# An antibody Fv against an AraC-type arabinose-binding domain

The surface this antibody covers combines exposed strands, bearing charged and aromatic side chains, with neighbouring loops. It belongs to an AraC-type arabinose-binding/dimerisation domain-containing protein from Betaproteobacteria.

Target sequence: MSAVTFPEFKAAALARGYDEVIERSWQPLVALDTHTHPFSVEALVVQGEMWLTVDTQTRHLRPGDRFDLAHDVPHAERYGSEGATYWVARRNAAAAAS

Starting design: VH: QVQLQQSRAELARPGASVKMSCKASGYTFTIFSMQWVKQRPGQALEWIGYINPKNGRTKNNQKFKDKATLTADKSSSTAYMQLSSLTSDDSAVYYCARGRPSMDYWGQGTTLTVSS VL: DIVLTQSPAILSVTPGDSVSLSCRASQSVQDILHWYQQRSHESPRLLITYAKYLDSGIPSRFSGNGSGTDFTLNINSVETEDFGMYFCQQGYLEPYTFGGGTKLEIK

Here is the predicted structure of the unmutated complex.
């Protein structure tokens, strides 16, 4: 499996105009009911598994899978028995207005 | 324009129950969770729990599990909280607030006074 | 439950001063920490989400930083409308919890 490293993921995201890149981990079996955030995201799952629900559609995401969400899009998340880790790039919606 | 309009102030006796409401407008009610928060005068905010209005699922702070019951009526875009077995410790302002994991819009609060 | 400890409890300043308010968590909340302002006799108002992202319509004199357990809300050049209570809230683990608040008051 070709390995993208965190520094490579970060460099690529910053080059595409994202503001911040972090690693985020969630504990086993965490369920995050419908919520929003004011930034858009582009993410790569690197460990464990998760289920992302947008509108009525749920995607099962495993290591190597990517997802993105526009700012303020309602979504829900559920994490597997081993939790999950993803790398996420964020872009503030307010920056797009300038 | 998102608005959360809460029901009027309540006066109750110990041992009674009250049910307060939070009517939402300006957005699609079923998309966002509705949270409930307690604030006694001059004190910090306490999280009571939330309801997912789409499916009726709730999560309560264990501290309020037997005290507060959260419901929602999709047809009227209204969330409800019932407080039971009232004591003077339940005297507070109660807020509904939209969304999670933060709360981006708040109702004006409903004051509950429990007096013997 | 995750305890959020805010300091100082009271901060007395003159308009035009710049201030920092602290929120410390008993365990990591990553960056899932939010700030609210509550003026006298008003409902809380969301200021900042995820440690540093200003909510729509919040003046740029407000800013936030931090991750893990230590978080700061900064107000650059306090205005008279900024006096009131400030609360932090973690949304990382249920039950969600709030700090005890910092009162920003006029000196």
């Amino acid at each position: 499996m070709s390995a993208v490293t965190f520094p490579e993921f970060k460099a690529a995201a910053l080059a595409r105009g994202y503001d911040e890149v972090i690693e985020r981990s969630w504990q086993p079996l965490v369920a995050l009911d419908t919520h929003t955030h004011p930034f858009s995201v582009e993410a790569l799952v690197v460990q464990g598994e998760m289920w992302l629900t947008v509108d009525t559609q749920t995607r099962h995401l495993r290591p190597g899978d990517r997802f993105d969400l526009a700012h303020d899009v309602p979504h829900a998340e559920r994490y597997g028995s081993e939790g999950a880790t993803y790398w996420v790039a964020r872009r503030n919606a307010a920056a797009a207005a300038s | 324009q998102v608005q959360l309009q809460q029901s009027r102030a309540e006066l109750a006796r110990p041992g009674a129950s009250v049910k307060m409401s939070c009517k939402a407008s300006g957005y699609t009610f079923t998309i966002f969770s509705m949270q409930w928060v307690k604030q006694r005068p001059g004190q910090a905010l306490e999280w009571i729990g939330y309801i997912n209005p789409k499916n009726g699922r709730t999560k309560n702070n264990q501290k309020f599990k037997d005290k507060a019951t959260l419901t929602a009526d999709k047809s009227s875009s209204t969330a409800y909280m019932q407080l039971s077995s009232l004591t003077s410790d339940d005297s507070a302002v109660y807020y509904c607030a939209r969304g999670r994991p933060s709360m981006d819009y708040w109702g004006q609060g409903t004051t509950l006074t429990v007096s013997s | 439950d995750i305890v959020l400890t805010q300091s100082p409890a009271i901060l007395s300043v003159t308009p035009g001063d710049s201030v920092s308010l602290s929120c410390r968590a008993s365990q990591s909340v990553q960056d899932i920490l939010h700030w609210y302002q509550q003026r006298s006799h008003e409902s809380p108002r969301l200021l900042i989400t995820y440690a540093k992202y200003l909510d729509s319509g919040i003046p740029s004199r407000f800013s936030g930083n931090g991750s893990g357990t230590d978080f700061t809300l900064n107000i650059n050049s306090v205005e008279t409308e900024d006096f009131g209570m400030y609360f932090c809230q973690q949304g990382y683990l249920e039950p969600y919890t709030f700090g005890g608040g910092t009162k920003l008051e006029i000196k």

At the start, the heavy chain meets the target's loop residues D33, H35, T36 and P74, while the light chain lies mainly over target E20, R24, W26, F39 and R90. Numbering runs sequentially along each chain, not by an antibody scheme. All structures and binding outcomes here are computed predictions, not laboratory measurements. Each mutant is made from, and compared with, the best design so far.

## The contacts around target F39 and P74

Is heavy-chain F32R with light-chain K52L/Y53F deleterious to binding? Yes, it is predicted to be severely so, and the starting design stays. The mutant has no reliable docked structure. Originally, heavy-chain F32 rests against target T36 and P74, while light-chain K52 and Y53 engage target E20 through a salt bridge and a hydrogen bond. Leucine and phenylalanine can supply neither bond, which may contribute, though the substitutions cannot be judged separately.

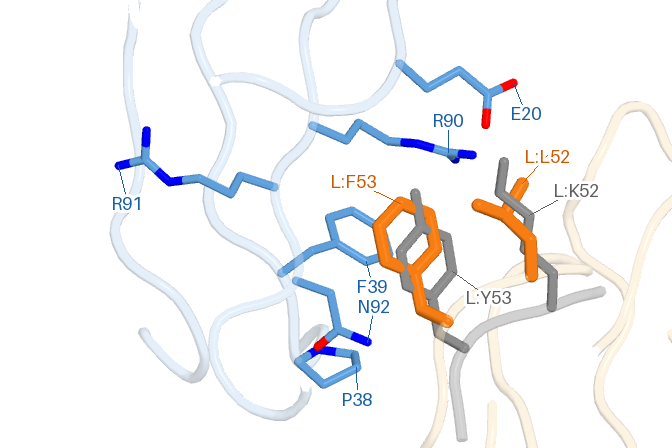
Light-chain Y53F and K52L near target E20, F39 and N92, with old side chains gray, new ones orange and target residues blue. In every panel, a dashed line is a polar contact in that particular model; the text goes by what most predictions agree on, which may be fewer bonds.

Is heavy-chain N52Q with light-chain Y50P/Y53W a gain or a loss for binding? Seemingly a loss, as modelled, and it is dropped. Heavy-chain N52 normally hydrogen-bonds to target D33, and both light-chain tyrosines lie against target F39. The mutant's placement is uncertain, so we can only suspect that a longer amide, a lost ring or a bulkier ring spoils the fit.

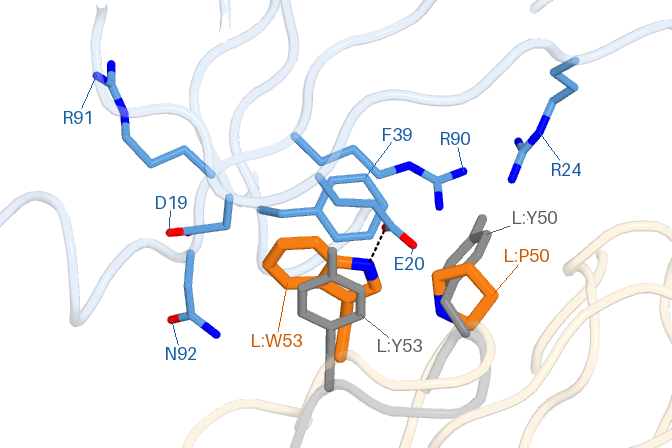
Light-chain Y53W and Y50P near target E20, F39 and R90.

If heavy-chain I31V/P101Q and light-chain Y50Q went into the binder, would the complex be more or less stable? Much less stable, by prediction, so the starting design remains. Heavy-chain I31 and P101 touch target P74 and H35 respectively, and light-chain Y50 covers target H37 and F39. Smaller or more polar replacements plausibly weaken this packing, but no dependable arrangement emerges to show it.

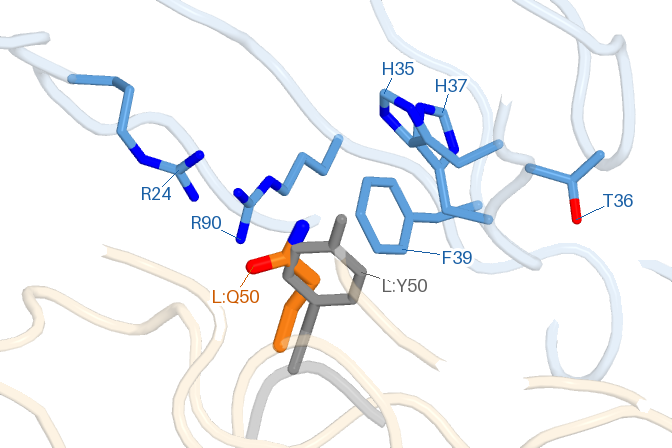
Light-chain Y50Q near target H37, F39 and R90.

## The target loop from L32 to T36

Does heavy-chain I31P/R100H with light-chain Y92M harm binding? No, it is predicted to be highly advantageous, and becomes the best design so far. Heavy-chain P31 contacts target T34, including through a backbone hydrogen bond, where isoleucine touched target P74. Heavy-chain H100 keeps arginine's bond to the target D33 backbone, adds contact with target L32, and uses its own backbone to bond to target H35. Heavy-chain S33 also gains a hydrogen bond to target D33.

Light-chain M92, however, only grazes target W26, which tyrosine lay against, and the contacts of heavy-chain P101 and light-chain Y50 with the target histidines lapse. A closer fit along the loop probably outweighs these losses, though no single substitution can take the credit.

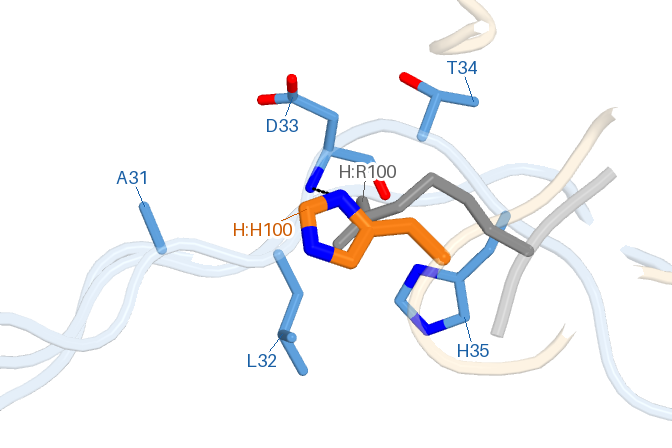
Heavy-chain R100H beside target L32, D33, T34 and H35.

Would you call heavy-chain P31G/F32Q with light-chain Y53N a gain or a loss? It appears a large loss in predicted binding, and is discarded. Heavy-chain P31 and F32 give up their hold on target T34. Light-chain N53 still reaches target F39, but lacks tyrosine's hydrogen bond to target E20 and its contacts with target R90 and N92. The antibody shifts, perhaps because smaller, more flexible residues anchor both chains less well.

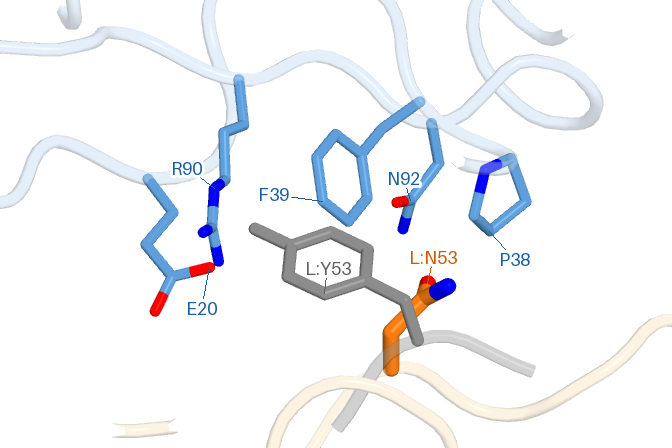
Light-chain Y53N near target E20, F39, R90 and N92.

With heavy-chain D104Y, would the complex be more or less stable? More stable in the model, so this substitution is carried forward. Aspartate hardly reaches target T36, whereas tyrosine hydrogen-bonds to its backbone. The longer reach seems to pay off, even though heavy-chain F32 loses contact with target H35 and P74.

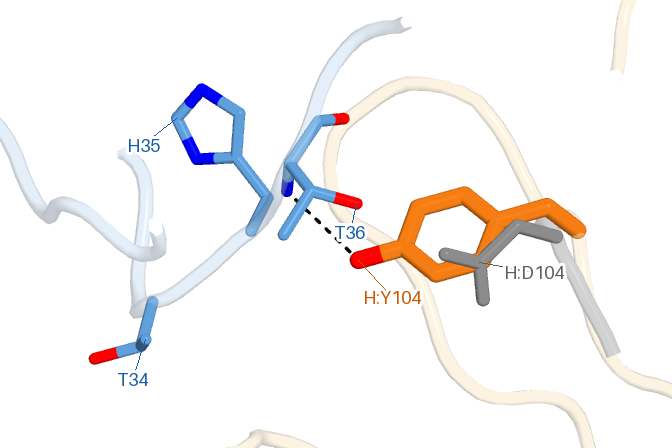
Heavy-chain D104Y beside target T34, H35 and T36.

Is heavy-chain S33G deleterious? Yes, the predicted damage is large, and serine stays. Its hydroxyl hydrogen-bonds to target D33, while glycine makes no lasting contact. Heavy-chain H100 also loses its packing against target D33 and its bond to target H35, suggesting that this small polar side chain helps hold a wider network in place.

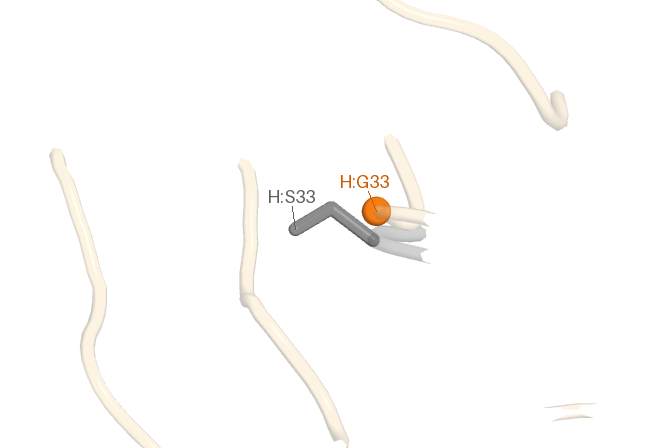
Heavy-chain S33G, with the old binder overlaid on the new pose and no target residue near enough to draw.

Is light-chain Y96P a gain or a loss, in your view? The prediction points to a heavy loss, so tyrosine is retained. It only brushes target L32, and proline has no persistent contact, so direct contacts explain little. Yet heavy-chain H100 loses its hydrogen bonds to target D33 and H35. The tyrosine may support the neighbouring heavy-chain loop, or proline may distort its own.

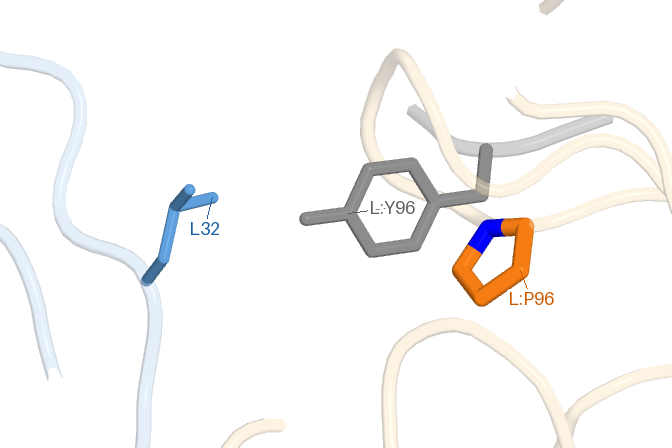
Light-chain Y96P near target L32.

If heavy-chain S33A/R57K and light-chain Q30N went in, how would stability change? The complex is expected to be far less stable, and the mutant is set aside. Heavy-chain S33 and R57 hold target D33 by a hydrogen bond and a salt bridge; alanine and lysine maintain neither. Light-chain Q30 bonds to target R24 and the target S25 backbone, whereas the shorter asparagine scarcely meets that arginine. The antibody moves, and heavy-chain N52 also releases target D33. Similar side chains seem to be poor stand-ins here, although their individual costs are unknown.

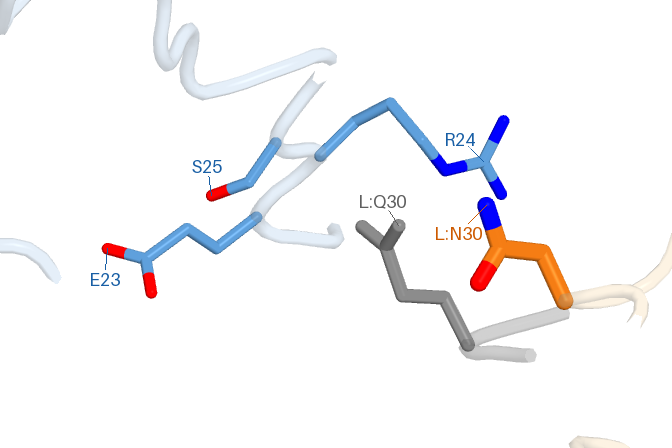
Light-chain Q30N beside target E23, R24 and S25.

## The strands bearing target E20, R24, W26 and R90

Does light-chain I32Y hurt binding? Yes, badly, according to the prediction, and it is not kept. Isoleucine sits against target R24 and W26. Tyrosine keeps the tryptophan contact and even hydrogen-bonds to the arginine, but the antibody shifts, loosening the heavy chain's hold on target D33 and T34. The ring is probably too bulky, so a local bond comes at a distant cost.

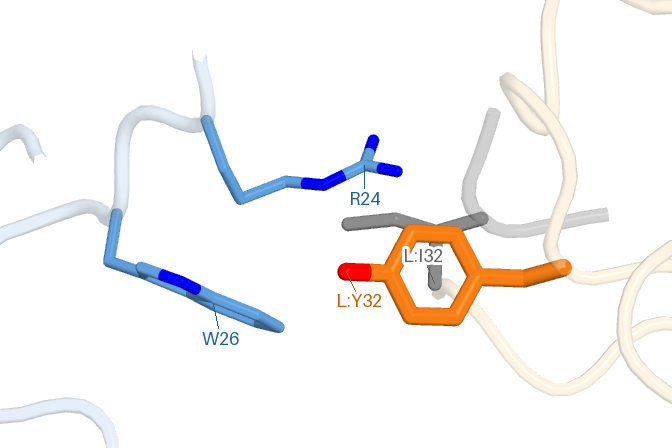
Light-chain I32Y beside target R24 and W26.

Does heavy-chain F32Y with light-chain D31Y/Y96T count as a gain or a loss? Seemingly a steep loss in computed binding, leaving the best design so far unchanged. The mutant finds no convincing position on the target. Heavy-chain F32 had touched target T34, and light-chain Y96 had skimmed target L32. The most conspicuous change is the removal of light-chain D31's salt bridges to target R24 and R90, but this mutant cannot isolate that effect.

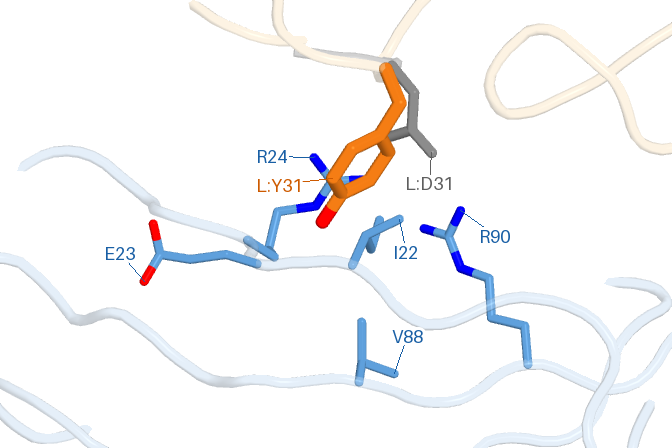
Light-chain D31Y near target I22, R24 and R90, with the mutant overlaid on the earlier design's pose.

With light-chain D31Y alone, would the complex be more or less stable? Far less stable, the model predicts, so aspartate stays. Again no trustworthy complex forms, showing that this substitution suffices for a large predicted loss. Although the aspartate lies near the like-charged target E20, pairing with target R24 and R90 apparently matters more, and a bulky neutral ring cannot replace it.

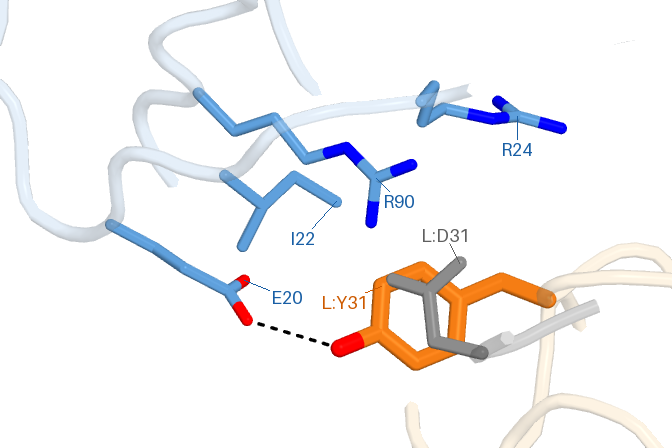
Light-chain D31Y near target E20, R24 and R90.

Is light-chain I32V deleterious to binding? No, it is predicted to be advantageous, and joins the best design so far. Valine gives up isoleucine's contact with target R24 but keeps target W26. Meanwhile, light-chain Y50 gains contact with target R90, and light-chain M92 settles against target W26. Together with the tyrosine result at this position, this suggests a tight space where a smaller side chain lets its neighbours approach.

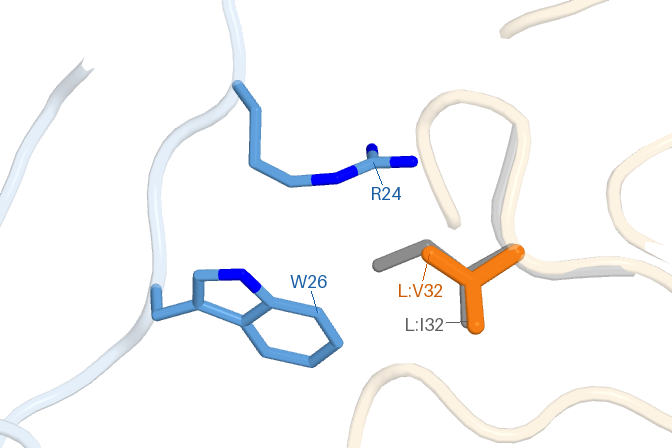
Light-chain I32V beside target R24 and W26.

Would light-chain Y50N be a gain or a loss? By prediction, a major loss, so tyrosine remains. Its ring lies against target F39 and R90, and with asparagine the docking becomes uncertain. A broad aromatic face probably suits these phenyl and guanidinium groups better than a small amide, consistent with the earlier mutants carrying proline or glutamine here.

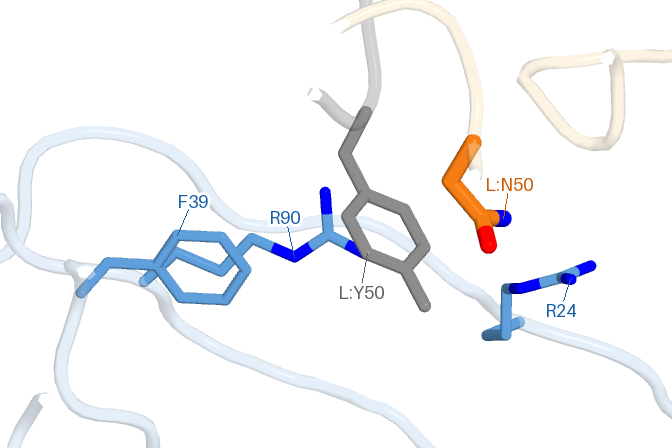
Light-chain Y50N near target R24, F39 and R90.

If light-chain K52R went in, would the complex be more or less stable? About equally stable, as computed, so lysine is kept. Both side chains lie against target E20 and form a salt bridge with it, suggesting that either long, positive residue serves.

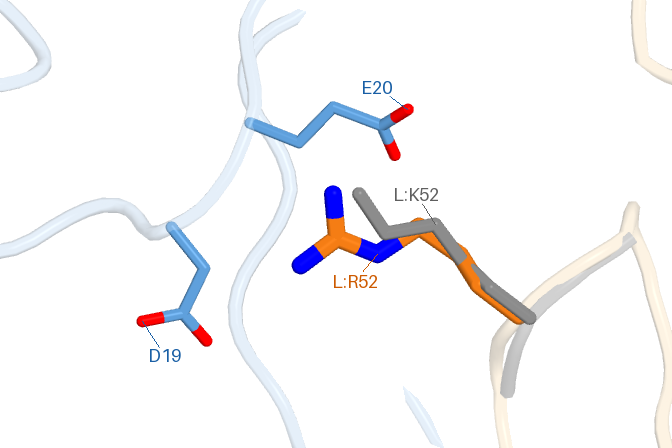
Light-chain K52R near target D19 and E20.

## What the target asks of a binder

The best design overall carries heavy-chain I31P/R100H/D104Y and light-chain I32V/Y92M. It is predicted to bind far better than the start, with a confidently modelled interface.

Final design: VH: QVQLQQSRAELARPGASVKMSCKASGYTFTPFSMQWVKQRPGQALEWIGYINPKNGRTKNNQKFKDKATLTADKSSSTAYMQLSSLTSDDSAVYYCARGHPSMYYWGQGTTLTVSS VL: DIVLTQSPAILSVTPGDSVSLSCRASQSVQDVLHWYQQRSHESPRLLITYAKYLDSGIPSRFSGNGSGTDFTLNINSVETEDFGMYFCQQGMLEPYTFGGGTKLEIK

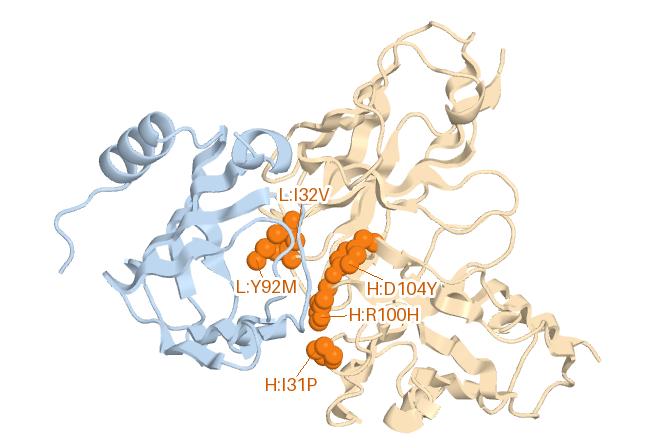
The whole final complex, with the target pale blue, the binder pale orange and side chains that differ from the start as orange spheres.

Along the target's loop, the predictions favor surrounding D33 with polar partners: heavy-chain S33, N52 and positively charged R57. Heavy-chain P31 and H100, introduced together with light-chain M92, add hydrogen bonds to target T34 and H35, while heavy-chain Y104 reaches the target T36 backbone.

On the strands, they favor an acid at light-chain 31 for target R24 and R90, lysine or arginine at light-chain 52 for target E20, and a small hydrophobic residue at light-chain 32 against target W26. Light-chain Y50 and Y53 provide aromatic cover for target F39 and R90, and light-chain Q30 bonds to target R24 and S25, although Y53 and Q30 are tested only in combination with other substitutions.

The predictions argue against bulk at light-chain 32, removing the heavy-chain S33 hydroxyl, trading light-chain D31 for a neutral ring, shrinking light-chain Y50, and placing proline at light-chain 96, however slight that position's direct contact looks.